Q: The target is a bacterial DUF3870 domain-containing protein: MEGINTIFIAGHARLPQGMAAKSMFETLTVTAEVDRKYGVIIDASCTLATEHGREFIGHLLKGFSVKDDVEKMTQVIQEHYRGKATNALTAAIKDLEVQYKGI

The starting minibinder is: SVTRAQAIRLLQDRYARNPHRLDPELRRAYDEFQRAVEAGDVAAMRRALRKMAKNPNERSLAKFVEDVVQ

Computed backbone of the complex, before any changes:
């Protein structure tokens, strides 16, 4: 039996300058597979360096809507993720909403 | 594509980690949903999901899951 169709979207944000100061073009990407109608995240990942970090962020985001729940997602990230990438993650999540609505 | 089983698991996984489990009304609706899943009772699943959709924090997920299971 066929299920609900999904689409794949990506949101991007620049990482703050830090230990790898040679490049201005470091970006953090958050990716999500979402349903078209409600924007509900079925699966998500990101370009954090470690598999554990990518899996952890993906699990935090699953089930939220990129259309309706952006503020809640940023709050969840801020509550459960402590690292230099926090602001970039929240900015990339806001960019997911932009990409979703531009479809 | 998202199957019935995948949508049900998404909600169950979200709720296992969801602080909204402490809301008594949402908790009762989720318990009702779980019983309906165990029974294979789609009509009961939909009733529970509609109750969950009354909570603004769960509305989009609950509506999505209802669309998949009906």
């Amino acid at each position: 039996m066929e299920g609900i169709n999904t689409i794949f979207i990506a949101g991007h944000a620049r990482l703050p300058q830090g230990m790898a100061a040679k490049s201005m073009f470091e970006t953090l990407t958050v990716t999500a597979e979402v349903d078209r109608k409600y924007g509900v995240i079925i699966d998500a990942s990101c370009t954090l360096a470690t598999e554990h970090g990518r899996e952890f962020i993906g699990h935090l985001l699953k089930g939220f809507s990129v259309k309706d729940d952006v503020e809640k997602m940023t709050q969840v990230i801020q509550e459960h993720y402590r690292g230099k990438a926090t602001n970039a993650l929240t900015a990339a999540i806001k960019d997911l909403e932009v990409q979703y609505k531009g479809i | 594509s998202v199957t019935r089983a995948q949508a049900i698991r998404l909600l169950q996984d979200r709720y296992a980690r969801n602080p909204h489990r402490l809301d008594p009304e949402l908790r009762r609706a989720y318990d009702e949903f779980q019983r309906a899943v165990e029974a294979g009772d789609v009509a009961a699943m939909r009733r529970a999901l509609r109750k969950m959709a009354k909570n603004p924090n769960e509305r989009s997920l609950a509506k999505f899951v209802e669309d998949v299971v009906q």

A: All structures here are computed models, and the binding outcomes are predictions drawn from them, not measurements.

Q: The first trial changes leucine 10 to tyrosine, in the binder's first helix. How does it fare?

A: It ranks worse, so leucine stays. Leu10 rests against target Lys62 and Gly63, while tyrosine keeps Gly63 and hydrogen-bonds to the target's Ile42 backbone. Among other shifts, binder Val2 and Arg14 lose hydrogen bonds to the target backbone, suggesting that the larger ring unsettles the fit.

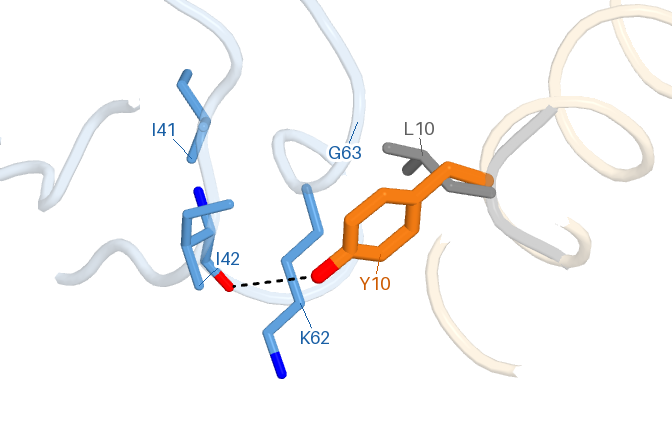
Leucine 10 (gray) to tyrosine (orange), with the old binder overlaid on the new pose and target Ile41, Ile42, Lys62 and Gly63 in blue. Dashes in these pictures mark polar contacts in a single prediction; the text follows the consensus of the predictions, so the two can differ.

Q: What about arginine 21 to tyrosine, in a binder loop?

A: The ranking is about the same, and the substitution is not kept. Neither side chain makes a lasting contact with the target.

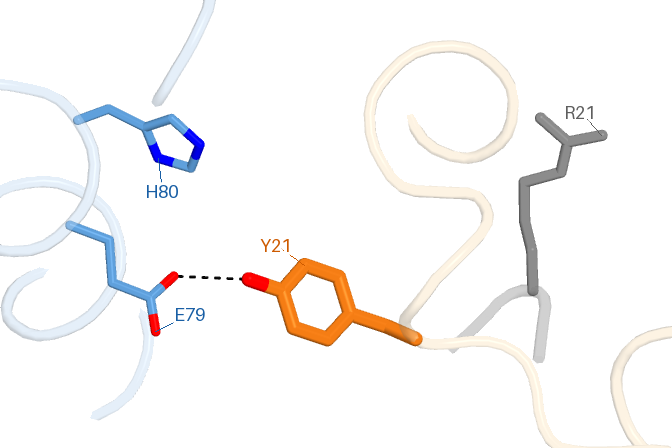
Arginine 21 to tyrosine, old binder overlaid on the new pose, with target Glu79 and His80.

Q: And arginine 17 to glutamate, in the first helix?

A: Predicted binding hardly changes, so arginine remains. Arg17 lies against target His59, and glutamate hydrogen-bonds to that residue instead, perhaps an even trade.

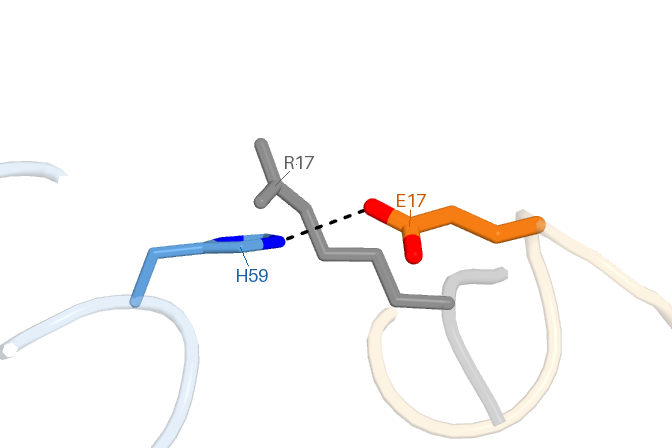
Arginine 17 to glutamate, beside target His59.

Q: Suppose arginine 21 to tyrosine comes with glutamate 58 to valine, in the fourth helix?

A: The pair ranks better, and both enter the working design. Neither position touches the target steadily before or after, so contacts do not explain the result. Since Tyr21 alone makes little difference, Val58 seems to matter, by itself or in combination.

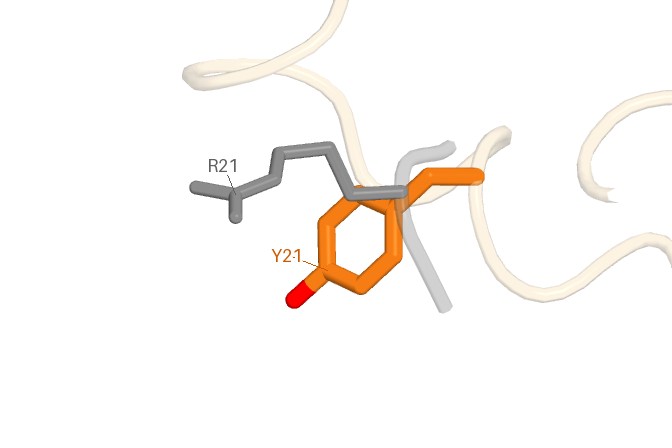
Arginine 21 to tyrosine, with no target residue near enough to draw.

Q: What does serine 1 to tryptophan do at the binder's amino terminus?

A: It is predicted to weaken binding and is dropped. Serine only grazes target Ile4, whereas tryptophan lies against target Met1 and Gly3. Those added contacts offer no clear reason for the loss.

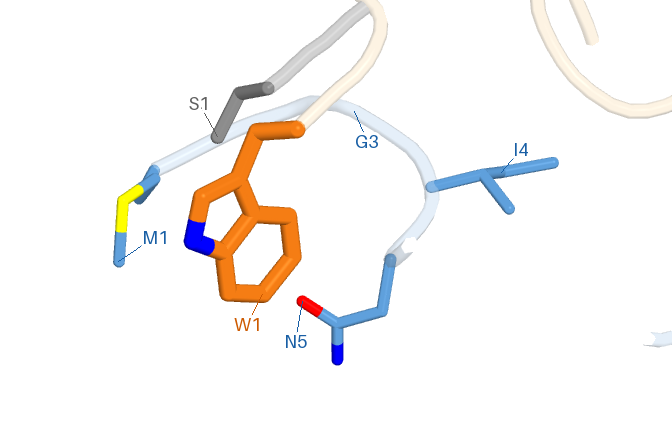
Serine 1 to tryptophan, with target Met1, Gly3, Ile4 and Asn5.

Q: How about asparagine 57 to tryptophan, in the loop before the fourth helix?

A: This is a predicted gain, and Trp57 joins the working design. Asparagine touches and hydrogen-bonds to target Lys72, while tryptophan spreads across target Phe64, Lys72 and Gln75. Its broad ring plausibly suits the aromatic ring and side-chain carbons there, outweighing the hydrogen bonds lost at binder positions 14, 17 and 57.

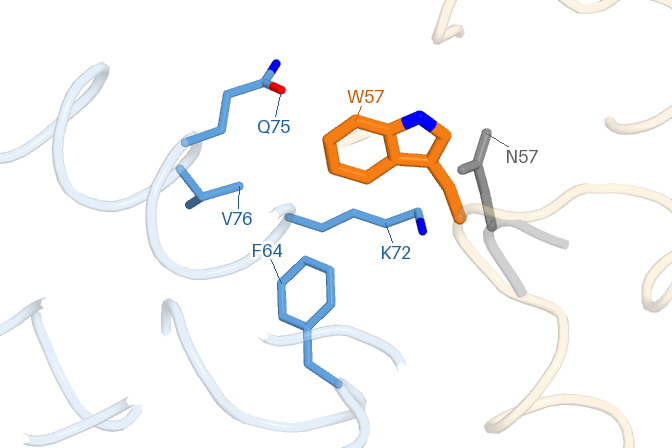
Asparagine 57 to tryptophan, with target Phe64, Lys72, Gln75 and Val76.

Q: In the fourth helix, what comes of changing leucine 61 to isoleucine?

A: The two rank about level, so leucine is retained. Both sit against target Gly63, and isoleucine also reaches target Val40. A hydrophobic side chain of the same size appears to serve equally well.

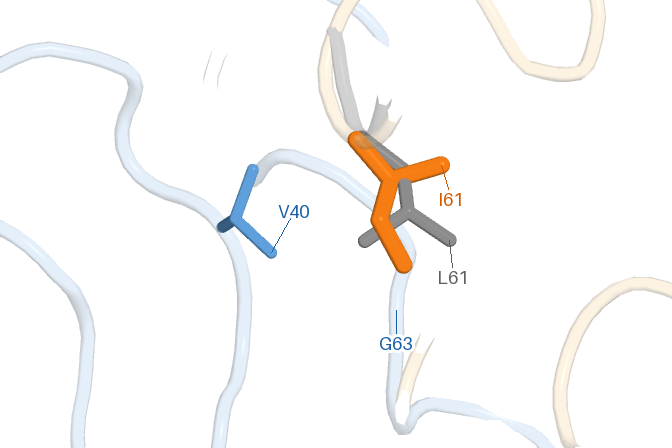
Leucine 61 to isoleucine, beside target Val40 and Gly63.

Q: And leucine 61 to arginine?

A: That ranks far worse, and Leu61 stays. Arginine still meets target Gly63 and forms a salt bridge with target Asp69, but it brings positive charge close to target Lys72. Binder Trp57 also loses contact with target Phe64 and Gln75. The long, charged side chain probably disrupts the neighboring packing.

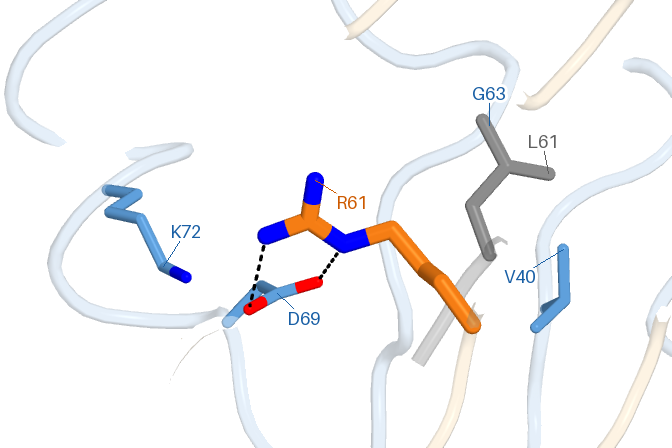
Leucine 61 to arginine, with target Val40, Gly63, Asp69 and Lys72.

Q: What is the effect of the loop substitution tyrosine 21 to phenylalanine?

A: There is no appreciable predicted change, so tyrosine remains. It only brushes target Val76 and Glu79, and phenylalanine has no stable contact. The hydroxyl seems to contribute little here.

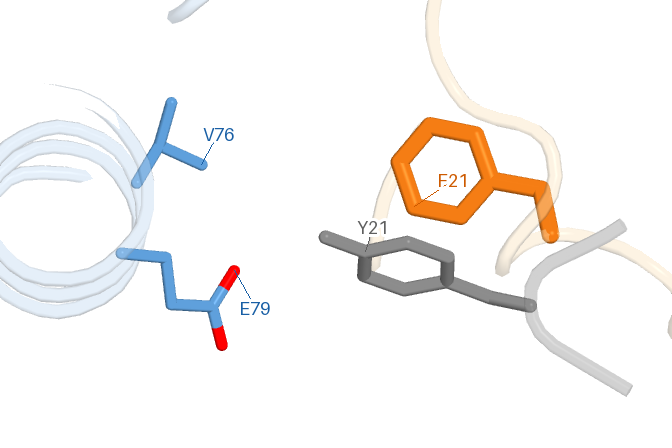
Tyrosine 21 to phenylalanine, with target Val76 and Glu79.

Q: Back at the terminus, how does serine 1 to asparagine compare?

A: It is roughly a tie, and serine is kept. Serine touches target Gly3 in this model, while asparagine contacts target Glu2, Gly3 and Ile4 and hydrogen-bonds to the Glu2 backbone. Extra contacts between chain ends may be worth little because such ends tend to be mobile.

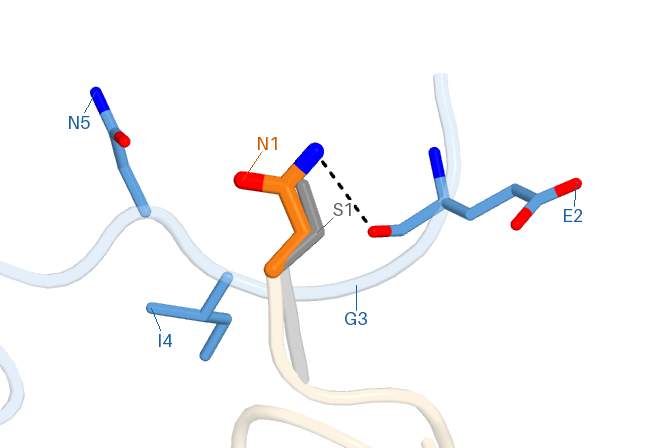
Serine 1 to asparagine, with target Glu2, Gly3, Ile4 and Asn5.

Q: What if a trial combines arginine 17 to leucine with serine 60 to glycine, in the first and fourth helices?

A: Together they are predicted to impair binding, and neither is adopted. Leucine still touches target His59 but lacks arginine's hydrogen bond to it. Glycine gives up serine's hydrogen bond to target Asp68 and only skims target Tyr38 and Val40. Either lost bond could matter, as could glycine's tendency to loosen a helix, and this trial cannot separate them.

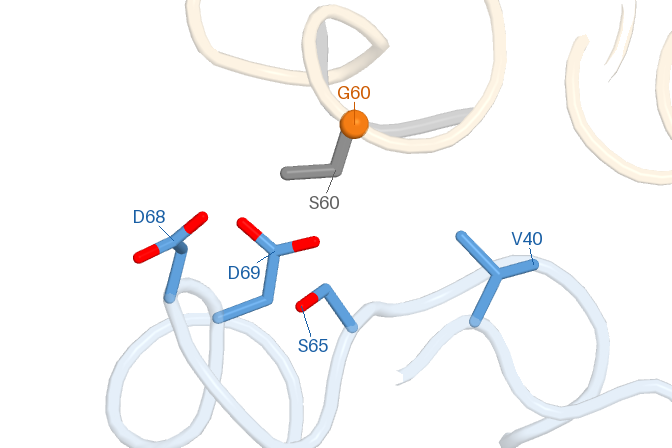
Serine 60 to glycine, with target Val40, Ser65, Asp68 and Asp69.

Q: How does arginine 14 to phenylalanine fare, in the first helix?

A: It is predicted to strengthen binding and becomes part of the working design. Both side chains lie against target Gly63 and Phe64, but an uncharged aromatic ring probably suits that largely nonpolar patch better. Binder Arg17 also gains a hydrogen bond to the target's Lys62 backbone, and binder Tyr21 settles against target Val76, though binder Leu10 loses touch with target Ile42.

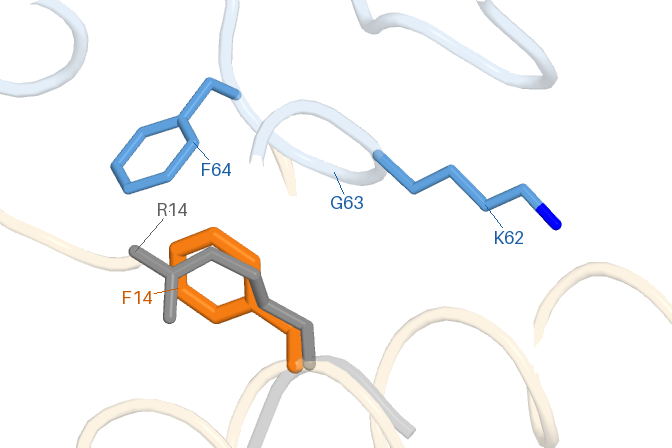
Arginine 14 to phenylalanine, with target Lys62, Gly63 and Phe64.

Q: What about aspartate 67 to tryptophan, late in the fourth helix?

A: The ranking scarcely moves, so aspartate stays. Asp67 forms a salt bridge with target Lys37 and both touches and hydrogen-bonds to target Tyr38. Tryptophan leans on those residues and on target Ile4, which binder Phe64 no longer touches. The new packing may simply offset the lost interactions.

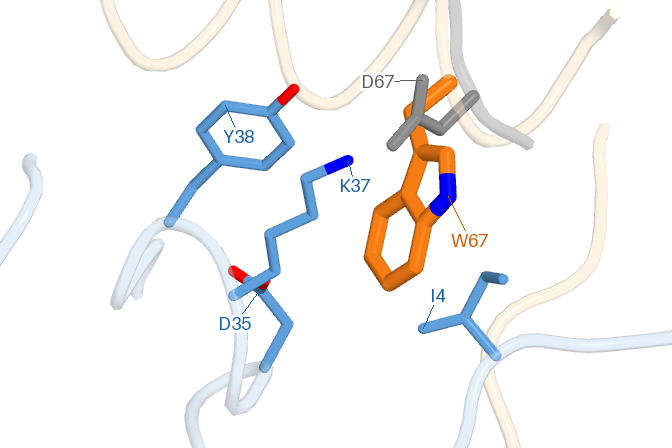
Aspartate 67 to tryptophan, with target Ile4, Asp35, Lys37 and Tyr38.

Q: And leucine 61 to tyrosine?

A: The predicted loss is large, and leucine is retained. Tyrosine keeps target Gly63 and adds target Val40, as isoleucine does, but binder Leu10 comes away from target Lys62 and Gly63. Taken with the arginine result, this suggests there is little room for anything larger than leucine.

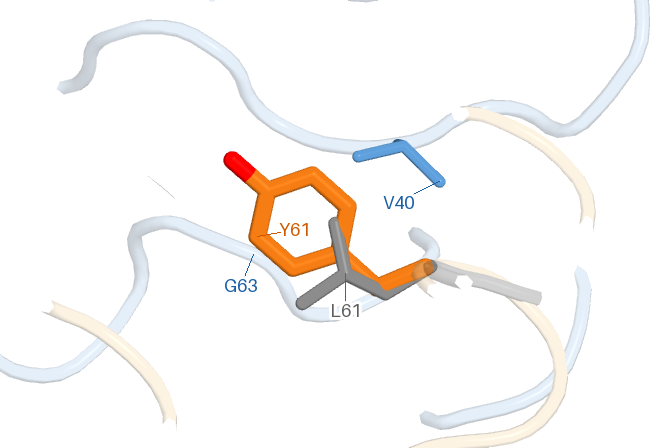
Leucine 61 to tyrosine, beside target Val40 and Gly63.

Q: What happens with arginine 17 to alanine?

A: It ranks about even with the working design, which keeps arginine. Arg17 touches target His59 and hydrogen-bonds to the target backbone at His59 and Lys62, while alanine makes no persistent contact. Those interactions apparently add little, perhaps because water can replace them.

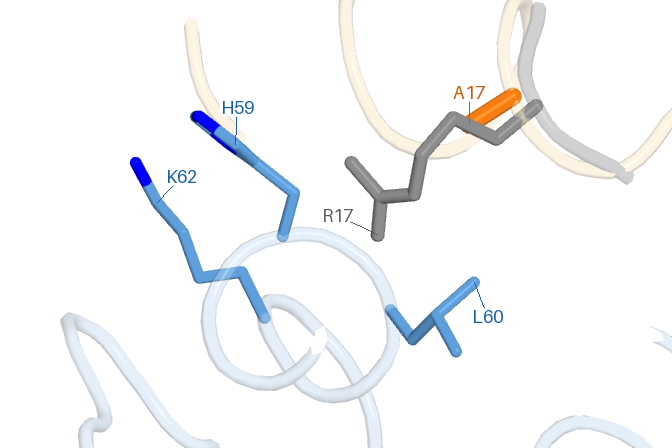
Arginine 17 to alanine, with target His59, Leu60 and Lys62.

Q: How about valine 2 to glutamine, in the binder's opening loop, together with arginine 17 to glutamate?

A: Predicted binding is essentially unchanged, and neither is carried forward. Val2 shares a backbone hydrogen bond with target Ile4 and rests on target Ile42, whereas glutamine only grazes target Glu2. Glu17 touches and hydrogen-bonds to target His59, without arginine's bonds to the backbone. Binder Thr3 now meets target Ile4, which may partly compensate.

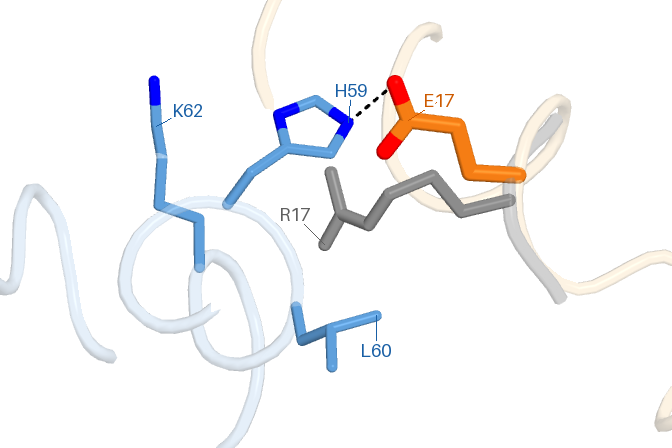
Arginine 17 to glutamate, with target His59, Leu60 and Lys62.

Q: Which design is best overall?

A: It is the one carrying arginine 14 to phenylalanine, arginine 21 to tyrosine, asparagine 57 to tryptophan and glutamate 58 to valine. It ranks far better than the start, and its interface is predicted with confidence.

Its sequence is: SVTRAQAIRLLQDFYARNPHYLDPELRRAYDEFQRAVEAGDVAAMRRALRKMAKNPWVRSLAKFVEDVVQ

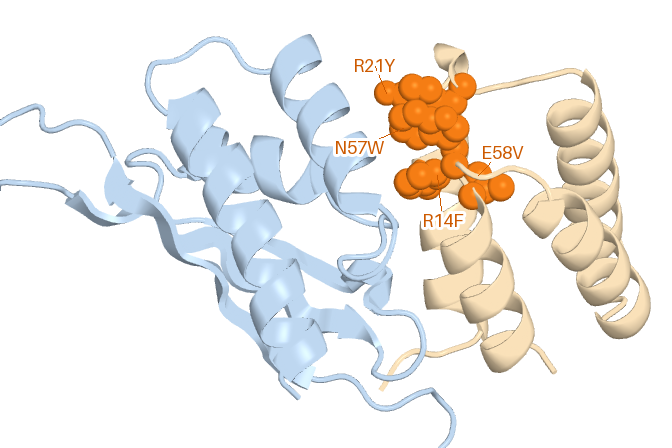
The whole final complex, with the target pale blue, the binder pale orange and side chains that differ from the start as orange spheres.

Q: What does this target want from a binder?

A: The predictions favor aromatic side chains around target Phe64, with binder Phe14 also covering target Gly63, and binder Trp57 reaching target Lys72 and Gln75. Beside target Gly63 they favor medium-sized aliphatic residues: leucine at binder position 10, and leucine or isoleucine at 61. Binder Val58 with Tyr21 is also preferred, for unclear reasons, although Tyr21 does touch target Val76 and hydrogen-bond to target Glu79 in the final model.

The binder's own Phe64, never varied, lies against target Ile4, Asp35, Tyr38, Val40 and Ile42, and binder Ser60 hydrogen-bonds to target Asp68. Binder positions 2, 17 and 67 appear more tolerant of change.

In the binder, the predictions argue most strongly against arginine or tyrosine at 61, and also against tyrosine at 10, tryptophan at 1, and leucine at 17 combined with glycine at 60.